# Mutating a minibinder against a histidine kinase

The target is a histidine kinase, possibly a single domain of it.

Target sequence: MTFEELKPKVLDILHHDDKIRDEKLLQICRLLEENVDYYDWVGFYFRNGDKEELVLGPYIGEPTDHTVIPFGKGICGQVAVSNKNFVVPDVKAQDNYIACSLTVKSEIVVPMFVDGKNIGQIDIDSNVLDPFTDLDERFLEFVNEEVAKIF

Starting binder sequence: NRRAEFEAWLARLSPEDQDLVRNYIRAAAAGDYPAAAAYFRQLVENLADEDGDDEVEVFALRFRPGDPPNDPNGAYLVPGRQRRPR

Computed backbone of the complex, before any changes:
């Protein structure tokens, strides 16, 4: 399923009047994980009020211990500070190194803005090397822009 | 070799920005994330002075899954690219 085919499905989820926000976000995570074969973990993180930290929101994929991420820490914490898309095409340190990273090979994080304020982000891990292109960035910017409207 | 890639990238930066990277890594390794965030914010501002859709190469500090958040022995640097969203 192409990104253009997914856009109206994202809108359909967001336009459901009988679901609360976190349920809509979970359905978006499921839609993306199920329909983009290199989206292996899809989740949202949100700024914790006035604190300089991110808190894990709805997600689909393997459980994670990164439920609270300080600003500046790691890929997600760096995006919280830079306000820029961050694409990491290869998270592996070395060939044949005993990796602390199990199956994940790449990551993309795209920030979400409400009234110009960075309030959170979508975080996607992939088990494929260097899969993310400008098309992924444009699509995830669309997702975040539409999600931002229900805040 | 990731270390060699990082050192080559670092050497291309101004002396000020090299210090910001070193200070970021030191602060993050010590678990001083307010300081790490401040250093990284300044670095990003310096690297993005020429605004637009230009892509910027930086290194992400990443931690192994399941490790304690403040364990510097579980941290490593990976190259990535940043771009202003549309």
């Amino acid at each position: 399923m192409t990104f253009e085919e997914l856009k109206p499905k994202v809108l359909d989820i967001l336009h459901h009047d009988d679901k609360i926000r976190d349920e809509k976000l979970l359905q978006i995570c499921r839609l993306l994980e199920e329909n983009v074969d290199y989206y292996d973990w899809v989740g949202f993180y949100f700024r914790n009020g006035d604190k300089e930290e991110l808190v894990l929101g709805p997600y689909i994929g393997e459980p994670t211990d990164h439920t609270v991420i300080p600003f500046g820490k790691g890929i997600c914490g760096q995006v919280a500070v830079s306000n820029k898309n961050f694409v990491v095409p290869d998270v592996k340190a070395q060939d044949n190194y005993i990796a602390c990273s199990l199956t994940v090979k790449s990551e993309i994080v795209v920030p979400m803005f409400v009234d110009g304020k960075n309030i959170g982000q979508i975080d996607i891990d992939s088990n494929v090397l260097d899969p993310f292109t400008d098309l992924d960035e444009r699509f995830l910017e669309f997702v975040n822009e539409e999600v931002a409207k229900i805040f | 070799n990731r270390r060699a890639e990082f050192e080559a990238w670092l050497a291309r930066l101004s002396p000020e920005d090299q210090d910001l990277v070193r200070n970021y890594i030191r602060a993050a390794a010590a678990g001083d994330y307010p300081a790490a965030a401040a250093y990284f914010r300044q670095l990003v501002e310096n690297l993005a002075d020429e605004d637009g859709d230009d892509e910027v190469e930086v290194f992400a500090l990443r931690f192994r899954p399941g490790d304690p958040p403040n364990d510097p022995n579980g941290a490593y640097l990976v190259p990535g690219r940043q771009r202003r969203p549309r």

All structures and effects on binding described here are computed by a model rather than measured.

## Round 1

The binder mutations p.Val44Ile, p.Ala60Gly and p.Leu61Val make the starting design far less likely to bind, by the model. Originally, binder Val44 rests on target Ser82, while in the binder's first strand Ala60 sits against target Ile75 and Phe86, and Leu61 forms a backbone hydrogen bond with target Gly74. The variant cannot be placed reliably, so its contacts are unknown. Glycine may loosen the strand and remove a useful methyl group. The starting design remains the running best.

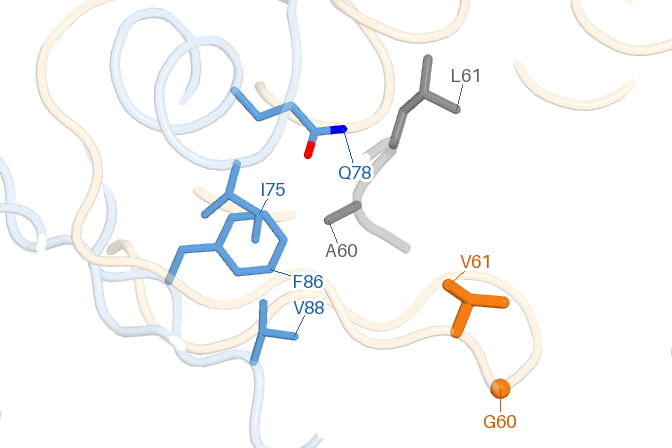
Binder p.Leu61Val and p.Ala60Gly, laid onto the earlier pose near target Ile75, Gln78 and Phe86, with old side chains gray, new ones orange and target residues blue. Here and below, any dashes link polar atoms that lie close in one sampled model; the text goes by what most predictions agree on, which may be fewer bonds.

## Round 2

With p.Arg2Ile, p.Arg83Tyr and p.Arg86Met, predicted affinity is much lower. Binder Arg2 had a salt bridge to target Asp90 and hydrogen bonds to the nearby backbone; isoleucine makes no lasting contact. Binder Arg83, in the second strand, paired with target Asn85 and bridged to Asp134 and Glu137, whereas tyrosine only leans on target Lys84. Binder Met86 gives up the contact with target Arg138. Removing positive charges from acidic partners is a plausible cause, and none of the mutations is kept.

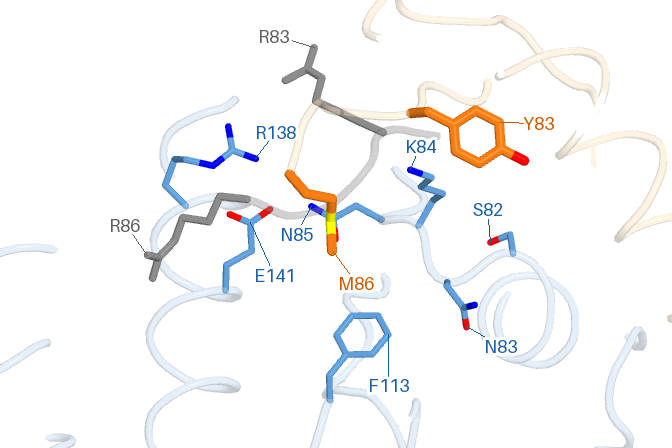
Binder p.Arg83Tyr and p.Arg86Met near target Lys84, Asn85, Arg138 and Glu141.

## Round 3

Together, p.Phe40Tyr, p.Arg64Gln and p.Arg86Lys are predicted to be about neutral. In the binder's third helix, Tyr40 covers target Gln78 and Val81 just as phenylalanine did. Binder loop position 64 moves from target Cys100 to Tyr97, and Lys86 trades an approach to the like-charged target Arg138 for a backbone hydrogen bond to Glu141. These positions seem to allow some variation, but the running best is unchanged.

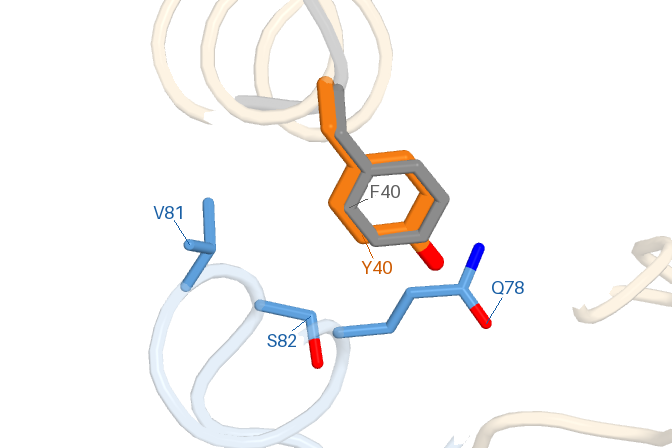
Binder p.Phe40Tyr beside target Gln78, Val81 and Ser82.

## Round 4

The combination p.Arg2Leu, p.Tyr33Leu and p.Arg81Lys is strongly disfavored by the calculation. Binder Leu2 cannot pair with target Asp90 and only grazes the neighboring loop. Binder Tyr33 lay across target Pro70 and Lys73, but leucine reaches just the proline. Binder Lys81 keeps its backbone pairing with target Val87, without arginine's packing there or its hydrogen bond to the target Phe132 backbone. Losing Arg2 is a suspect shared with round 2. The variant is dropped.

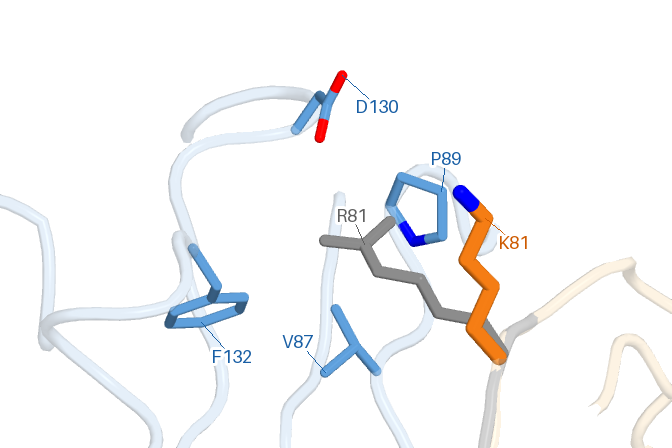
Binder p.Arg81Lys near target Val87, Asp130 and Phe132.

## Round 5

Introducing p.Arg64Met, p.Arg81Ala and p.Arg86Gln is expected to hurt. Binder Met64 leaves target Cys100, and Ala81 retains only the backbone pairing with target Val87. Binder Gln86 still lies against target Arg138 and adds a backbone hydrogen bond to Glu141. Elsewhere, the first strand loses contacts with target Gly74 and Val91, so the cost may be spread across the interface. The starting design stays.

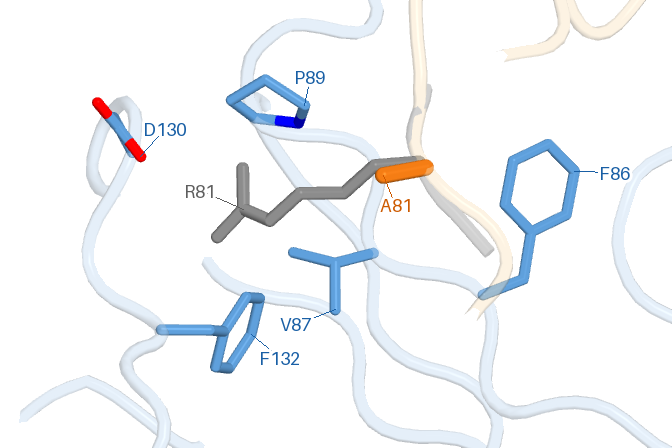
Binder p.Arg81Ala near target Phe86, Val87 and Phe132.

## Round 6

Predicted affinity is about the same with p.Tyr33Met, p.Arg81Thr and p.Arg84Gln. Binder Met33 preserves the packing on target Pro70 and Lys73 and also touches Gly72. Binder Gln84 hydrogen-bonds to target Lys84, which arginine only brushed. Binder Thr81 holds just the backbone pairing with target Val87, suggesting that Arg81's side-chain contacts are dispensable or can be offset. Nothing is carried forward.

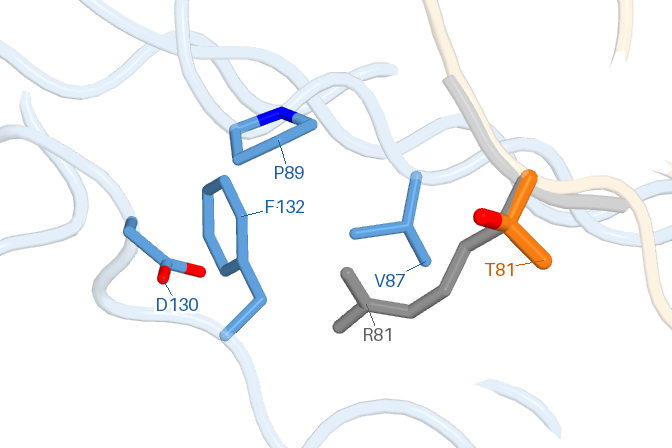
Binder p.Arg81Thr near target Val87, Pro89 and Phe132.

## Round 7

The mutations p.Tyr24Phe, p.Asn70Asp and p.Gln82Met are predicted to be beneficial. Binder Gln82 hydrogen-bonded to target Ser82 and lay against Lys84 and Phe86. Methionine gives up that bond but packs on all three residues and on target Gln78, as a flexible, nonpolar chain might suit this patch.

In the binder's second helix, Phe24 stays against target Gln78 without tyrosine's hydrogen bonds to it and to the Gly72 backbone. Binder Asp70 has no persistent contact, where asparagine grazed target Lys73. Better packing may outweigh the lost hydrogen bonds, though no single mutation can be credited. All three enter the new running best.

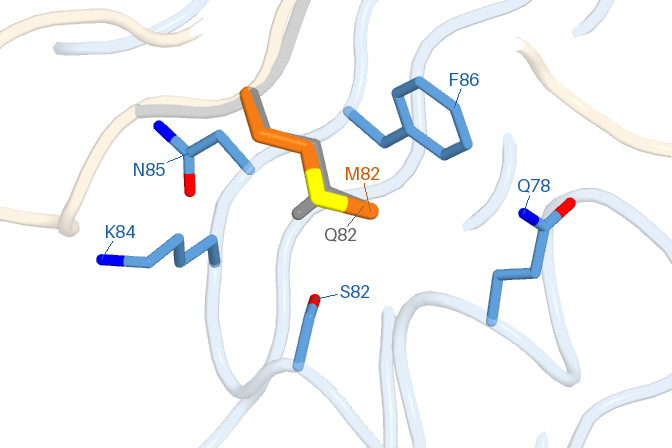
Binder p.Gln82Met among target Gln78, Ser82, Lys84 and Phe86.

## Round 8

Adding p.Asn1Gln, p.Val44Met and p.Phe59Tyr makes the running best more likely to bind, by the model. Binder Met44 touches target Ser82 and Lys84, as valine did, and Tyr59 keeps the backbone hydrogen bond to target Gln78. Binder position 1 loses a faint contact with target Gln94. Elsewhere, binder Arg62 gains a hydrogen bond to the target Val91 backbone, while Arg2 and Pro69 lose hydrogen bonds. The contacts do not clearly explain the gain. This variant becomes the running best.

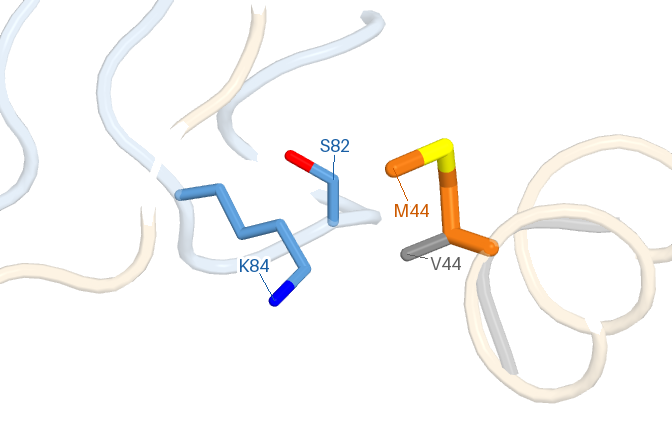
Binder p.Val44Met beside target Ser82 and Lys84.

## Round 9

Predicted affinity falls sharply with p.Phe40Tyr, p.Val78Phe and p.Arg86Ile. Binder Val78, in the second strand, fitted against target Val88 and Val91; the bulkier ring reaches only Val91. Binder Arg86 forms a salt bridge with target Glu141 in the running best, and isoleucine substitutes a backbone hydrogen bond and packing on Arg138. Binder Tyr40 adds a hydrogen bond to target Gln78. Since it was tolerated in round 3, the other two mutations are likelier causes. The round 8 design stays.

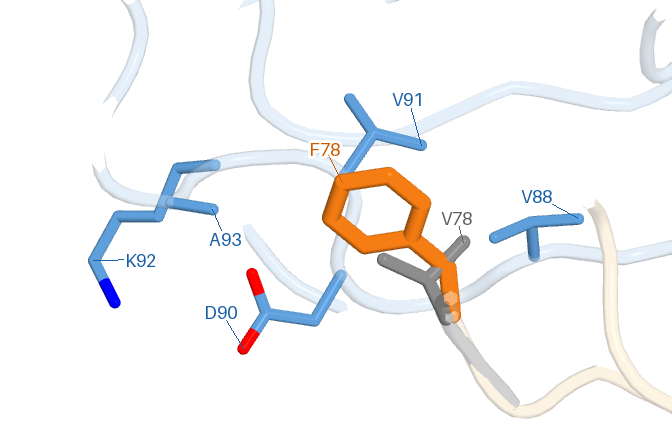
Binder p.Val78Phe near target Val88, Val91 and Ala93.

## Round 10

The set p.Tyr59Phe, p.Ala60Val and p.Asp70Asn, which includes two reversions, is expected to hurt a great deal. Binder Val60 adds target Gln78 to alanine's contacts with Ile75 and Phe86, yet the flanking binder residues 59 and 61 both lose backbone hydrogen bonds to Gln78. The branched side chain may wedge the strand away. Binder Asn70 also forfeits the salt bridge that Asp70 now makes with target Lys73. All three are discarded.

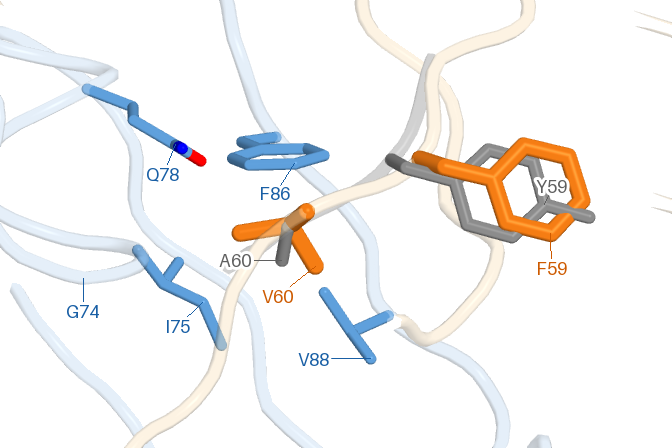
Binder p.Ala60Val and p.Tyr59Phe near target Ile75, Gln78 and Phe86.

## Round 11

The calculation heavily disfavors p.Phe24Tyr, p.Leu61Pro and p.Val78Ala. Binder Tyr24 recovers its hydrogen bonds to target Gly72 and Gln78. However, binder Pro61 loses leucine's backbone hydrogen bond to Gln78, and proline, which lacks an amide hydrogen, generally suits strands poorly. Binder Ala78 still touches target Val91 but no longer reaches Val88. These losses probably outweigh the recovered bonds, and the running best holds.

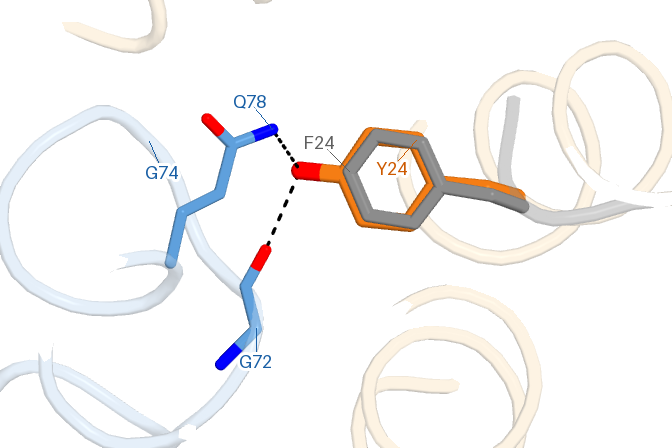
Binder p.Phe24Tyr near target Gly72, Gly74 and Gln78.

## Round 12

With p.Ala37Ser, p.Ala48Glu and p.Arg83Tyr, the binder is less likely to bind, by the model. Binder Ser37 keeps alanine's contact with target Phe71, and Glu48 turns a glancing contact with target Lys84 into a salt bridge. Binder Tyr83 stays paired with target Asn85 and lies on Val87 and Glu137, but cannot reproduce arginine's salt bridges to Asp134 and Glu137. Binder Val78 and Arg81 also lose contacts. The new charge pair apparently does not compensate, so the variant is set aside.

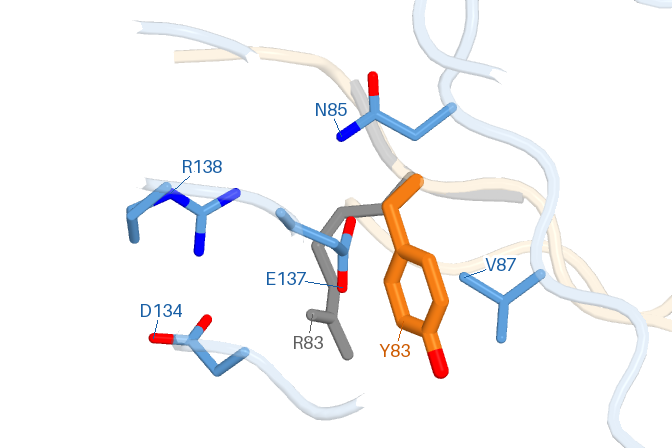
Binder p.Arg83Tyr near target Asn85, Val87, Asp134 and Glu137.

## Round 13

Combining p.Arg2Ala, p.Ala60Val and p.Val78Gly is predicted to be strongly deleterious. The binder shifts on the target. Its Ala2 still touches target Gln94 but has no charge for Asp90. Binder position 60 comes away from target Ile75 and Phe86, and position 78 from target Val88 and Val91. Disturbing nonpolar contacts on both strands at once may explain the movement. The running best is retained.

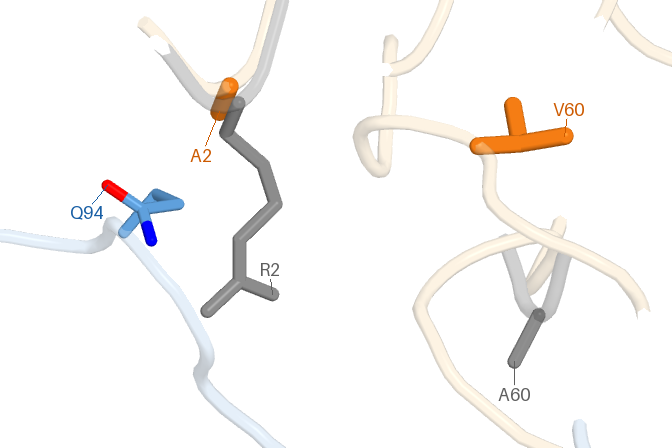
Binder p.Ala60Val and p.Arg2Ala, with the old binder laid onto the new pose and target Gln94 drawn.

## Round 14

The mutations p.Leu61His, p.Pro65Ser and p.Arg83Tyr give a far lower predicted affinity. Binder His61 keeps the backbone hydrogen bond to target Gln78 and adds others to Gly74 and Ile75. Binder Ser65 skims target Asp65 and His66, where proline had no stable contact. Binder Tyr83 again exchanges the salt bridges to target Asp134 and Glu137 for packing, and binder Asp70 loses target Lys73. Weaker charge pairing is a plausible reason. None of these mutations is adopted.

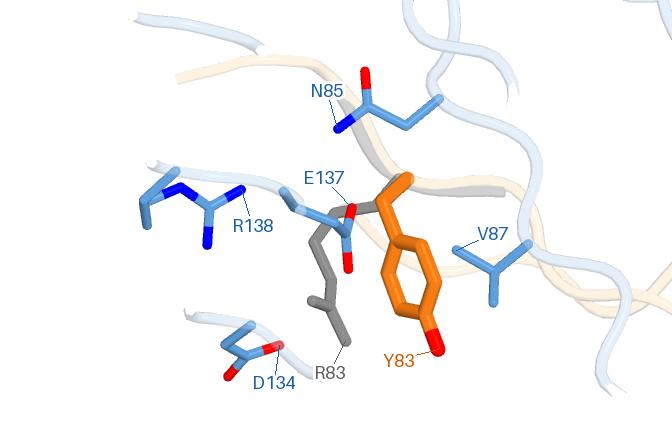
Binder p.Arg83Tyr beside target Val87, Asp134, Glu137 and Arg138.

## Round 15

A variant carrying p.Tyr33Glu, p.Ala60Met and p.Met82Tyr is much less likely to bind, by the model. Binder Glu33 keeps tyrosine's contacts and gains a salt bridge to target Lys73, but binder Asp70 loses its own. Binder Met60 extends to target Gln78, while Tyr82 keeps target Lys84 and Phe86 and loses Gln78 and Ser82. The pose shifts and binder Tyr59 loses its backbone hydrogen bond, perhaps because two larger side chains crowd target Phe86. The round 8 design remains.

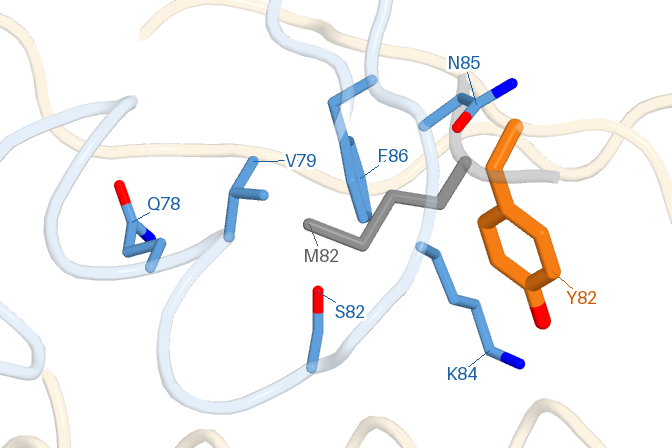
Binder p.Met82Tyr near target Gln78, Ser82, Lys84 and Phe86.

## Round 16

Together, p.Tyr33Asp, p.Arg41Val and p.Arg86Val are expected to hurt badly. Binder Asp33 still touches target Pro70 and adds a salt bridge to Lys73, while Val41 keeps arginine's contact with target Val81. Nearby, binder Phe40 and Met44 slip off target Val81 and Ser82, suggesting a less well seated helix. Binder Val86, like isoleucine earlier, packs on target Arg138 and loses the salt bridge to Glu141. The running best is unchanged.

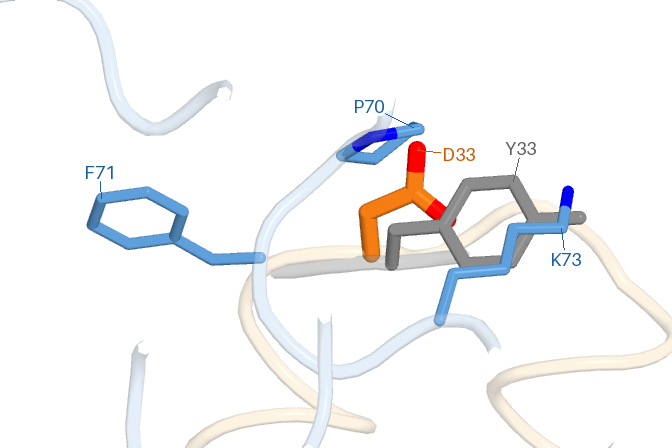
Binder p.Tyr33Asp near target Pro70, Phe71 and Lys73.

## Round 17

The trio p.Pro65His, p.Arg81Glu and p.Pro85Thr is disfavored by the calculation. Binder His65 picks up only a faint contact with target Ser101. Binder Thr85 keeps proline's packing on target Phe113 and Glu141 and adds a hydrogen bond to Asn85. Binder Glu81 retains just its backbone pairing with target Val87. As threonine did the same without an overall cost, glutamate's charge near the target's acidic residues may be the issue. The variant is not kept.

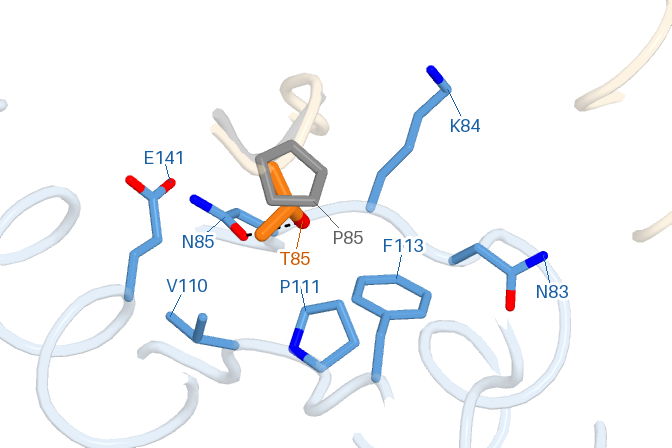
Binder p.Pro85Thr near target Asn85, Phe113 and Glu141.

## Round 18

With p.Arg41Met, p.Met44Lys and p.Arg62Glu, predicted affinity is far lower. No reliable pose emerges, so only the old contacts are known: binder Arg41 on target Val81, Met44 on target Ser82 and Lys84, and Arg62 packed and hydrogen-bonded to target Val91. Repulsion is a possible cause, since binder Lys44 would face target Lys84 and binder Glu62 would lie near target Glu107. The running best stays.

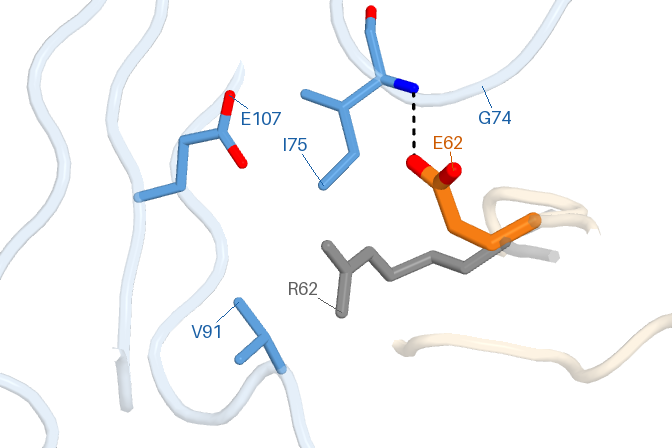
Binder p.Arg62Glu near target Ile75, Val91 and Glu107.

## The best design

The round 8 design is the overall best, carrying p.Asn1Gln, p.Tyr24Phe, p.Val44Met, p.Phe59Tyr, p.Asn70Asp and p.Gln82Met. The calculation strongly favors it over the starting design and models its interface with confidence.

Final binder sequence: QRRAEFEAWLARLSPEDQDLVRNFIRAAAAGDYPAAAAYFRQLMENLADEDGDDEVEVYALRFRPGDPPDDPNGAYLVPGRMRRPR

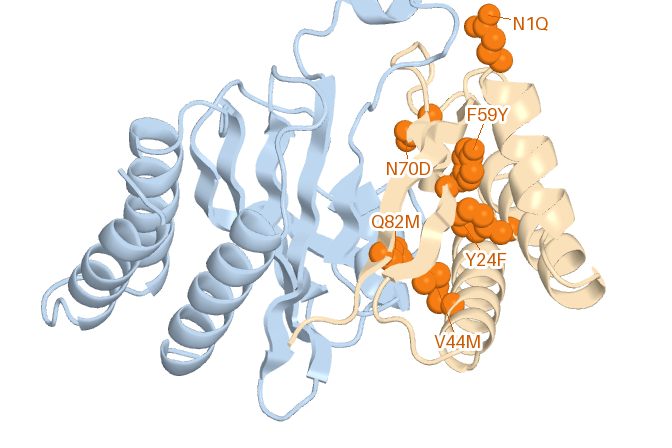
The whole final complex, with the target pale blue, the binder pale orange and side chains that differ from the start as orange spheres.

## What this target wants from a binder

Every mutation was tested alongside others, so preferences at single positions are inferences. The predictions favor two well-seated binder strands. In the first, the backbone at positions 59 and 61 hydrogen-bonds to target Gln78, with a small alanine at 60 against target Ile75 and Phe86. In the second, the backbone at 81 and 83 pairs with target Val87 and Asn85, while valine at 78 fits target Val88 and Val91.

Around the target surface from Gln78 to Phe86, the predictions favor nonpolar packing from binder Phe24, Met44, Met82 and an aromatic ring at 40. Tyrosine or methionine at binder position 33 covers target Pro70 and Lys73.

The favored charges are binder Arg2 for target Asp90, Arg83 for target Asp134 and Glu137, a basic residue at 86 near target Glu141, and Asp70 for target Lys73. Binder Arg62 is best left against target Val91.

The predictions argue against resizing binder positions 60 or 78, placing proline at 61, putting acidic residues at 33, 62 or 81 or lysine at 44, and trading the arginine salt bridges for uncharged packing. An added hydrogen bond or salt bridge is not expected to help when the surrounding fit is lost.